Client: My target is a HIT family protein from Alcaligenes: MSTHACPLCALKPDQWLWSGSGLQVLAVTDSPFPGYTRVIWQDHVAEMTDLSEEQRQHIMAAVYVVEQTQREQLGVAKINLAQFGNQVPHLHWHIIPRWKNDPFFPDSAWSPAPTRTEEQKQSWASHEQRLLEHVGEYQQALRTALEARFKH

My starting nanobody, numbered sequentially along the chain, is: QVQLQESGGGLVQPGGSLRLSCAASGRTIDRYAASWFRQAPGKEREFVAVAGAYRRTIFYADSVQGRFTVSRDDAKNTVYLQMNSLKPEDTAVYYCAIARFFDLLGEYLYWGQGTQVTVSA

Here is the predicted structure of the unmutated complex.
């Protein structure tokens, strides 16, 4: 996929939560996991080993800032970290907060959702509502943490 | 594998309307975000509209807000773009695309071949 056809290469400033130091951080807004966040290497690079050791450490530092902020703000049971890219070979990490009552637990976000009872659906609906009310605060804490880590 | 086929393009006068369709085959698309993009000759592909997978959130590009409406009929496995009050600057090839976890700039897994819309007097 050429860079001009790549949706991640076409990102514009009003679409990021934060950008700096060759990195872009985005919210995934229509998902079953409030706070689901992506970290993107700004240049079109397909694989982690296409980066130097220093560059690999650099992007992972951002991933860990996101993970730590999710842990501090969202009451997660687990964080899932994933890197794919079969369809969009532009380096990006998924940082996905998980809860034991979320619609997919214990399965991955890419698996079919398990069948749930009405009680399980209501438990998640109530929990999801509280999380959505807090996402703005999570995102602001994340911007502050990224700024502190990467911009002087 | 999902295949997407757009239809409904054509030649229309300024102020006119068209309805584009994007028929999916191979899998149901009810768990995918569905988006419309367009590309005019010599320009970058630009986002037009998205209908989300999970919350069915709808967003439009500023240039089409109030004139275009995206919708989906999951029973027919089809996504639509109703385009009203068309302007010459809407002339482009229109593509539909789908993604598993939507955002405006998410990873789009499948793209259609495109349908031409031409707005001219």
């Amino acid at each position: 996929m050429s860079t001009h056809a790549c949706p991640l290469c076409a990102l514009k400033p009003d679409q990021w939560l934060w950008s700096g130091s060759g990195l872009q951080v985005l919210a995934v807004t229509d998902s079953p996991f409030p706070g689901y966040t992506r970290v993107i290497w700004q240049d079109h690079v397909a694989e982690m080993t296409d980066l130097s050791e220093e560059q690999r450490q650099h992007i992972m530092a951002a991933v860990y800032v996101v993970e730590q902020t999710q842990r501090e703000q969202l009451g997660v049971a687990k964080i899932n970290l994933a890197q794919f890219g079969n369809q969009v070979p532009h380096l990006h990490w998924h940082i996905i907060p998980r809860w034991k009552n979320d619609p997919f637990f214990p399965d991955s976000a890419w698996s079919p959702a398990p069948t749930r009872t009405e009680e399980q659906k209501q438990s998640w609906a109530s929990h999801e509502q509280r999380l959505l009310e807090h996402v703005g605060e999570y995102q602001q804490a994340l911007r502050t943490a990224l700024e502190a880590r990467f911009k002087h | 594998q999902v295949q997407l086929q757009e239809s409904g393009g054509g030649l229309v006068q300024p102020g006119g309307s068209l309805r584009l369709s994007c028929a999916a085959s191979g899998r149901t698309i009810d768990r995918y975000a569905a988006s419309w993009f367009r590309q005019a000759p010599g320009k970058e592909r630009e986002f037009v509209a998205v209908a989300g997978a999970y919350r069915r959130t709808i967003f439009y590009a500023d240039s089409v807000q109030g004139r275009f409406t995206v919708s989906r009929d999951d029973a027919k496995n089809t996504v639509y773009l109703q385009m009203n009050s068309l302007k010459p600057e809407d002339t482009a090839v229109y593509y539909c695309a789908i993604a598993r976890f939507f955002d405006l700039l998410g990873e789009y897994l499948y793209w259609g071949q495109g349908t031409q819309v031409t707005v001219s007097a």

How does it sit?

Consultant: All structures and binding outcomes here are computed, not measured. In CDR2, the backbones of A53, Y54 and R55 hydrogen-bond to target D30, and R55 forms a salt bridge with target E128. In CDR3, F101 rests against target S31, P32, F33, Y36, A109 and W110, while D103 pairs with target R38.

Client: What is the net effect of L to P at position 105?

Consultant: No net effect is predicted. This CDR3 leucine lies against target L11 and L26. The proline variant's placement is uncertain, so contacts cannot explain the result, and we keep leucine.

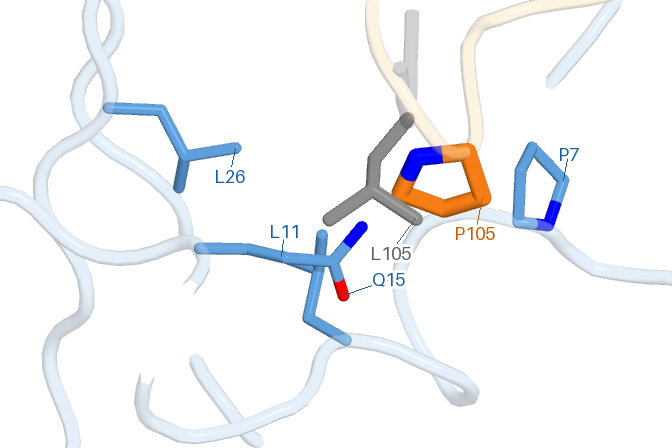
L to P at position 105 near target L11 and L26, with the old side chain gray, the new one orange and target residues blue. The close-ups each come from a single predicted structure, whose polar contacts are dashed; the discussion ignores those that don't recur across predictions.

Client: Is binding lower or higher after A to R at position 53?

Consultant: Neither; it is predicted to be essentially the same. Both residues bond to target D30 through their backbone, which may explain why the side chain matters little. Alanine stays.

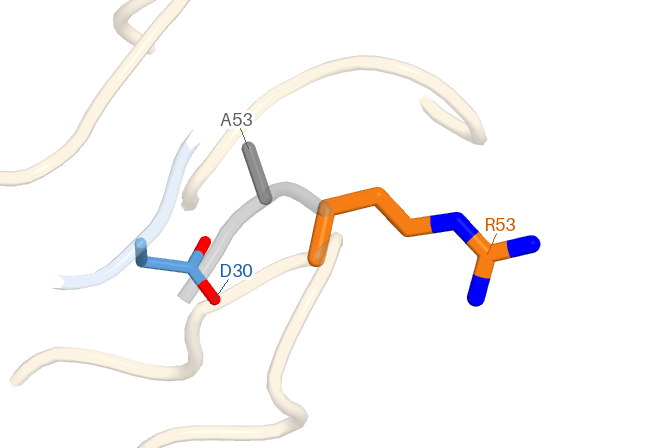
A to R at position 53, beside target D30.

Client: Could L to I at position 105 weaken the interaction?

Consultant: Unlikely; the predicted strength is similar. Isoleucine keeps target L26 and trades L11 for L8, R38 and V88, apparently an even exchange between similarly sized hydrophobic residues. We leave it out.

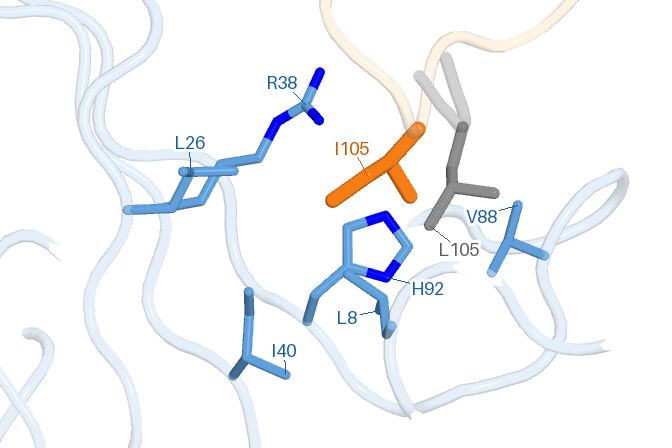
L to I at position 105 near target L8, L26, R38 and V88, with the old binder laid onto the new pose.

Client: What's the binding outcome of L to H at position 109?

Consultant: No meaningful shift is expected. This CDR3 leucine only grazes target Q87, so it may have little to lose, though the histidine variant cannot be placed reliably. Leucine remains.

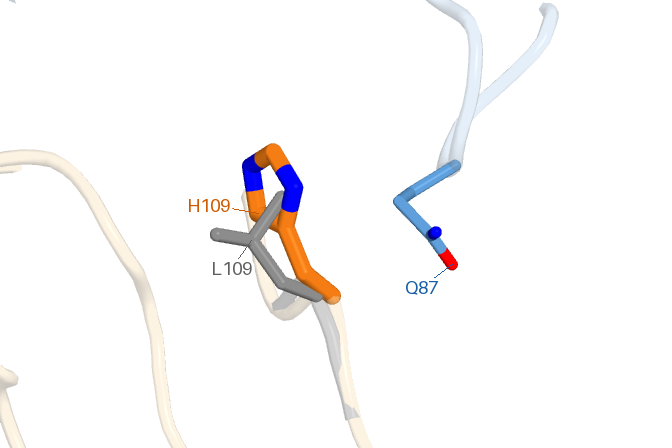
L to H at position 109 near target Q87, with the variant laid onto the earlier pose.

Client: What is the net effect of combining R to K at position 100, F to W at position 102 and D to G at position 103?

Consultant: A predicted gain, making this the working design. Lysine still leans on target W110 but loses arginine's hydrogen bonds to the backbone of target A109, W110 and S111. Where phenylalanine rested on target D30, W102 bonds backbone to backbone with T29 and D30. Glycine gives up the salt bridge to target R38, and binder T57 gains a bond to target D30. Closer backbone pairing may outweigh the losses, but no single substitution can take the credit.

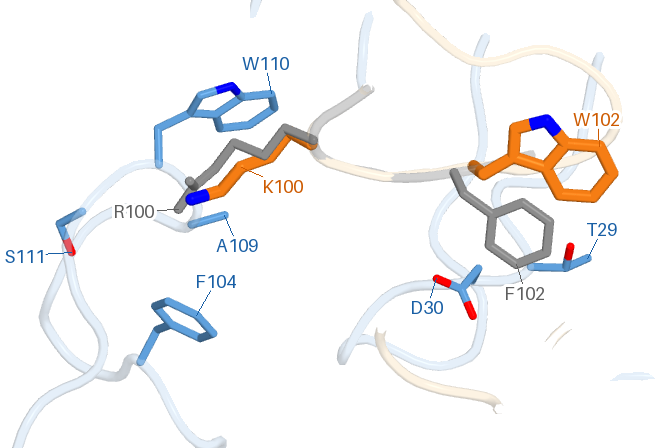
R to K at position 100 and F to W at position 102, near target T29, D30 and W110.

Client: Is binding lower or higher after L to G at position 104?

Consultant: Higher, by prediction, so we adopt it. Leucine sits against target Q15 and L26, whereas glycine just brushes Q15. Lost contact doesn't explain a gain; perhaps glycine lets CDR3 bend more comfortably.

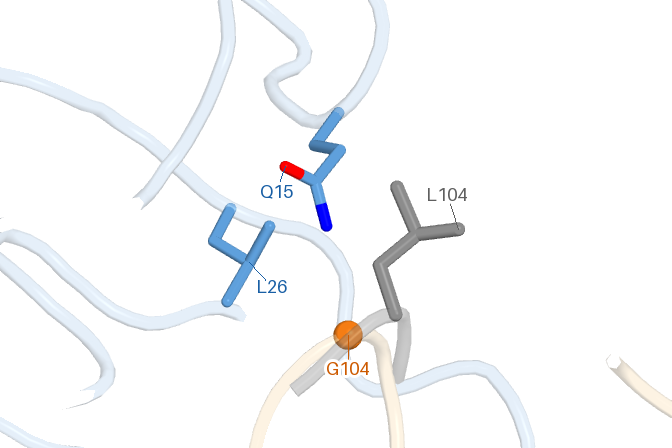
L to G at position 104, near target Q15 and L26.

Client: Could F to I at position 101 weaken the interaction?

Consultant: Yes, it is predicted to weaken it greatly. Isoleucine only skims target R38 and W110, the binder shifts, and T57 loses its bond to target D30. A shorter, branched side chain probably cannot cover the ring's patch around target P32, Y36 and W110. We keep phenylalanine.

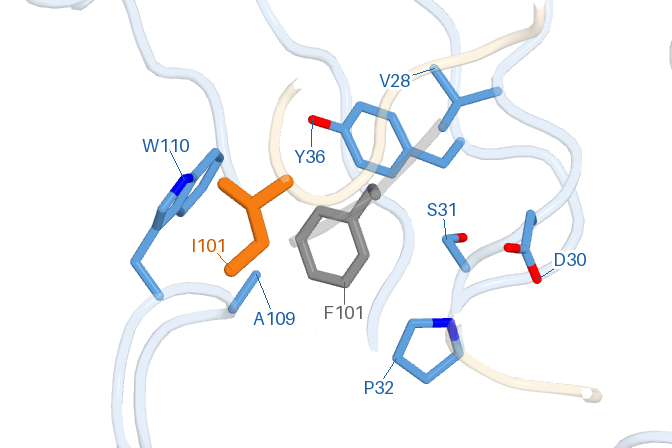
F to I at position 101, near target P32, Y36 and W110.

Client: What's the binding outcome of A to V at position 33?

Consultant: A predicted improvement, which joins the working design. In CDR1, alanine hardly reaches target D30, while valine settles against it, and binder T57 adds a backbone bond to the same aspartate. The extra methyl groups plausibly fill a small gap.

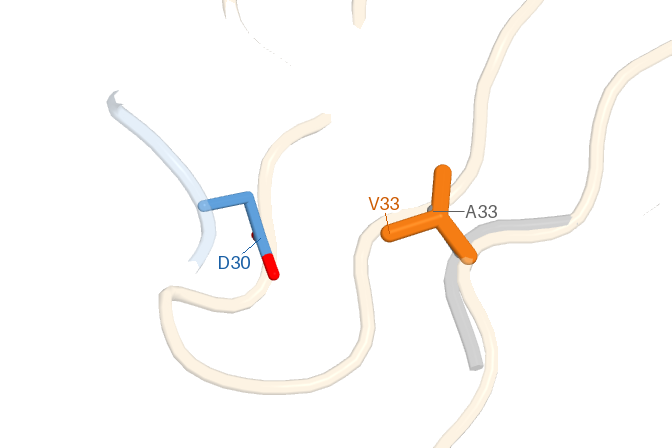
A to V at position 33, beside target D30.

Client: What is the net effect of F to R at position 101?

Consultant: A large predicted loss, with no reliable placement for the variant. The ring's neighbours, including target V28, P32, Y36 and W110, are largely nonpolar and probably suit a flexible, charged side chain poorly. Phenylalanine stays.

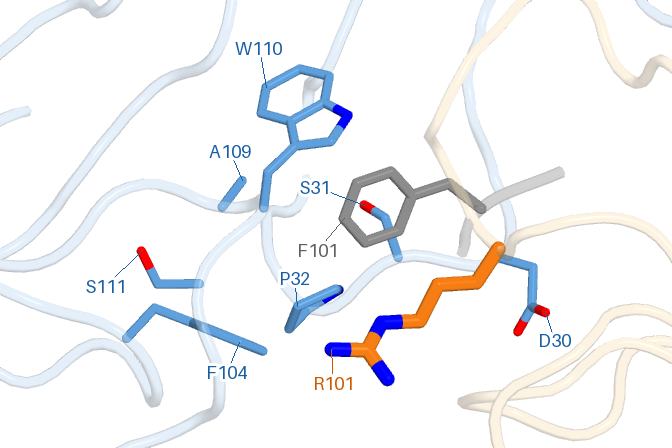
F to R at position 101, near target S31, P32 and W110.

Client: Is binding lower or higher after Y to T at position 108?

Consultant: Much lower in the prediction, so tyrosine stays. It makes only glancing contact with target Q87, and threonine has no consistent contact. Yet the binder moves, and its E107 stops resting on target V88 and H92. The tyrosine may support the shape of CDR3.

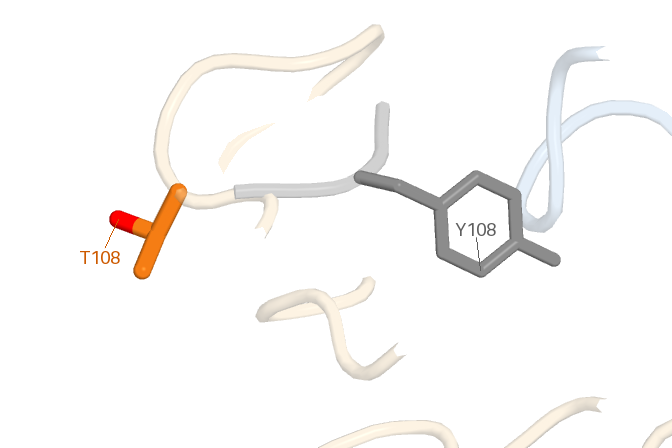
Y to T at position 108, with the old binder laid onto the new pose and no target residue close enough to draw.

Client: Could L to F at position 105 weaken the interaction?

Consultant: Unlikely; it is expected to strengthen it, and we carry it forward. Phenylalanine keeps leucine's current contacts, target L8 and L26, and adds P7, R38 and V88. Binder E107 gains a salt bridge with target R38, though it packs less against H92. The broad ring may fill this mostly hydrophobic patch better than leucine or isoleucine, although isoleucine's comparison comes from an earlier design.

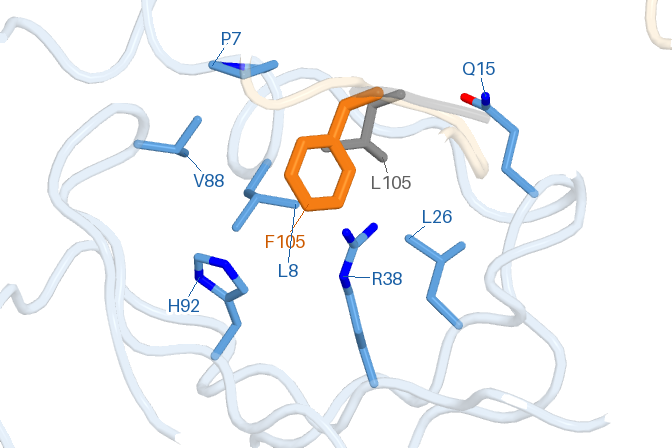
L to F at position 105, near target P7, L8, L26, R38 and V88.

Client: What's the binding outcome of F to Y at position 101?

Consultant: No meaningful predicted shift. Tyrosine preserves most of the packing, losing target F33 but hydrogen-bonding to the backbone of target A109. Alongside isoleucine and arginine, this suggests the aromatic ring is what counts. We retain phenylalanine.

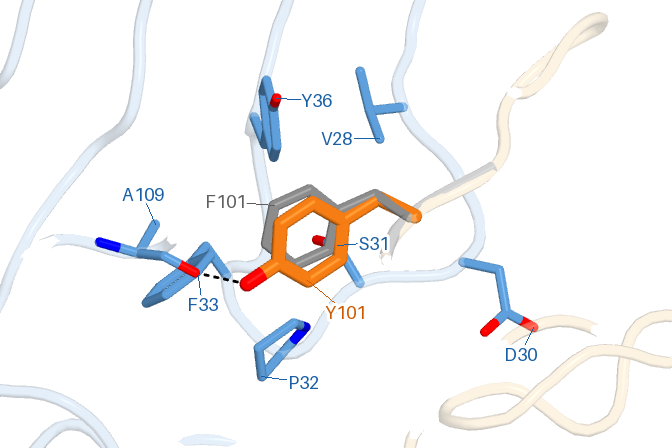
F to Y at position 101, near target P32, F33, Y36 and A109.

Client: What is the net effect of L to R at position 109?

Consultant: None is predicted, so leucine stays. It now rests on target Q87, which arginine only brushes, while binder K100 gains a bond to the backbone of target W110. As with histidine, the position seems tolerant.

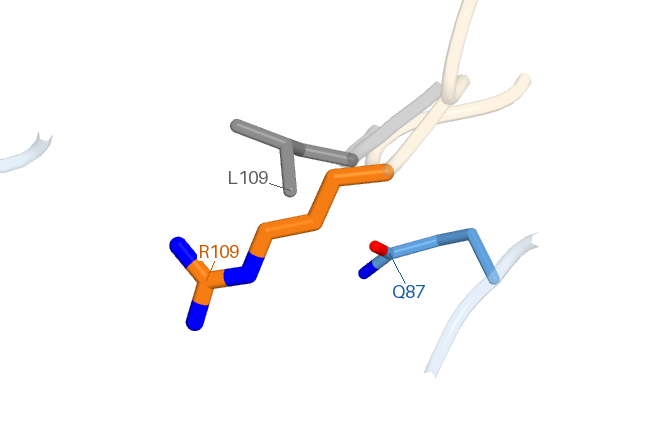
L to R at position 109, near target Q87.

Client: Is binding lower or higher after A to M at position 34, W to L at position 102 and G to D at position 103 together?

Consultant: Far lower, as modelled, so we take none of them. Neither residue at CDR1 position 34 touches the target consistently. Leucine keeps the backbone bonds to target T29 and D30, and aspartate restores the salt bridge to target R38. However, binder F105 loses target L26 and R38, and binder V33 loses target D30. Aspartate may crowd F105 aside, but the cause isn't isolated.

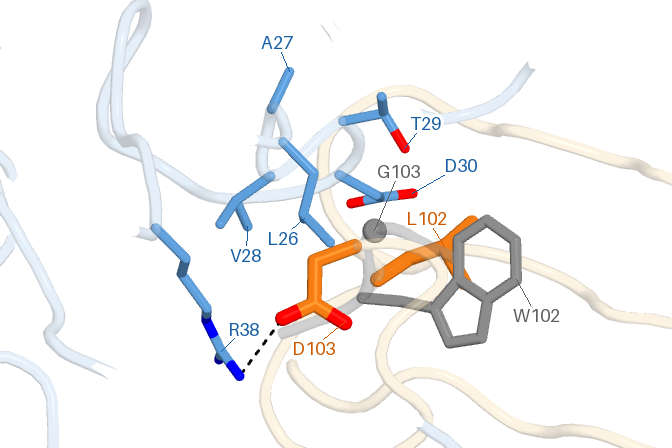
W to L at position 102 and G to D at position 103, near target L26, T29, D30 and R38.

Client: Could D to S at position 30 of the binder weaken the interaction?

Consultant: Unlikely; predicted binding stays similar. Neither side chain at this CDR1 position has lasting contact with the target, which probably explains it. Aspartate remains.

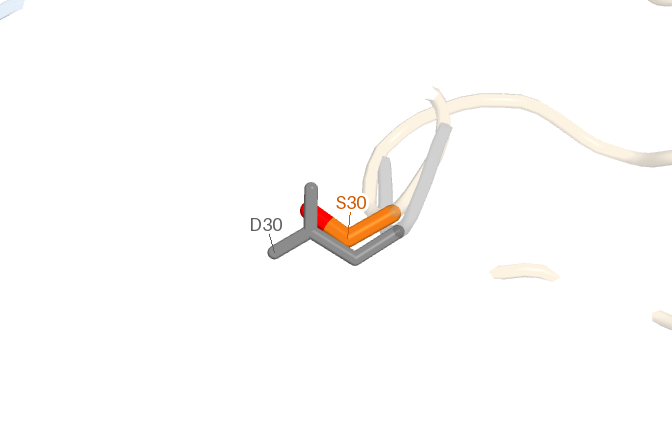
D to S at binder position 30, with no target residue close enough to draw.

Client: What's the binding outcome of Y to K at position 54?

Consultant: A large predicted reduction, so we keep tyrosine. It bonds to target D30 through its backbone and lies across D30, S31 and P32. The lysine variant's position is uncertain, but it presumably cannot replace that flat surface, despite the negative charge nearby.

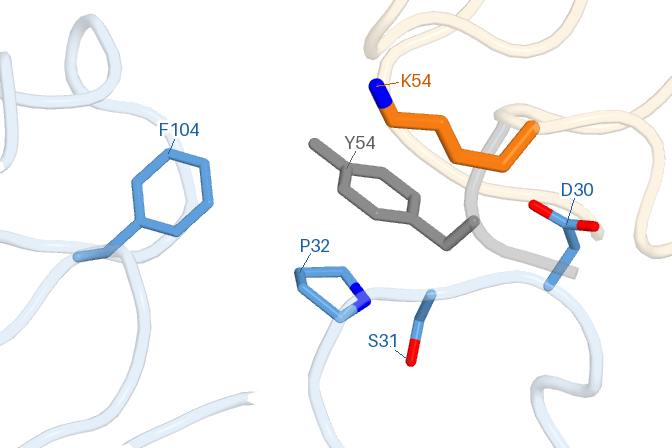
Y to K at position 54 near target D30, S31 and P32, with the variant laid onto the earlier pose.

Client: Which design is best overall?

Consultant: The working design, with V33, K100, W102, G103, G104 and F105. It has a confidently modelled interface and is predicted to bind far better than the start: QVQLQESGGGLVQPGGSLRLSCAASGRTIDRYVASWFRQAPGKEREFVAVAGAYRRTIFYADSVQGRFTVSRDDAKNTVYLQMNSLKPEDTAVYYCAIAKFWGGFGEYLYWGQGTQVTVSA

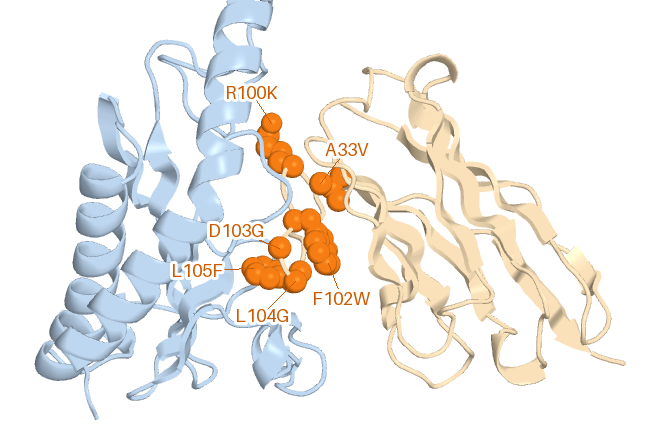
The final complex, with the target pale blue, the binder pale orange and side chains that differ from the start as orange spheres.

Client: What does this target want from a binder?

Consultant: The predictions favor a close grip on the target loop from T29 to F33. Target D30 takes hydrogen bonds from binder positions 53 to 55, 57 and 102, many through backbone, with valine at 33 packed alongside. They favor aromatic side chains: tyrosine at 54 over target P32, phenylalanine or tyrosine at 101 against target Y36 and W110, and phenylalanine at 105 by target L8, L26 and V88. Glycine suits 104, while K100, W102 and G103 are supported only as a set. Binder R55 and E107 supply salt bridges to target E128 and R38.

Binder positions 30, 53 and 109 look tolerant. The predictions argue against isoleucine or arginine at 101, lysine at 54, threonine at 108, and M34, L102 and D103 together. An added salt bridge does not ensure better predicted binding when nearby packing is lost.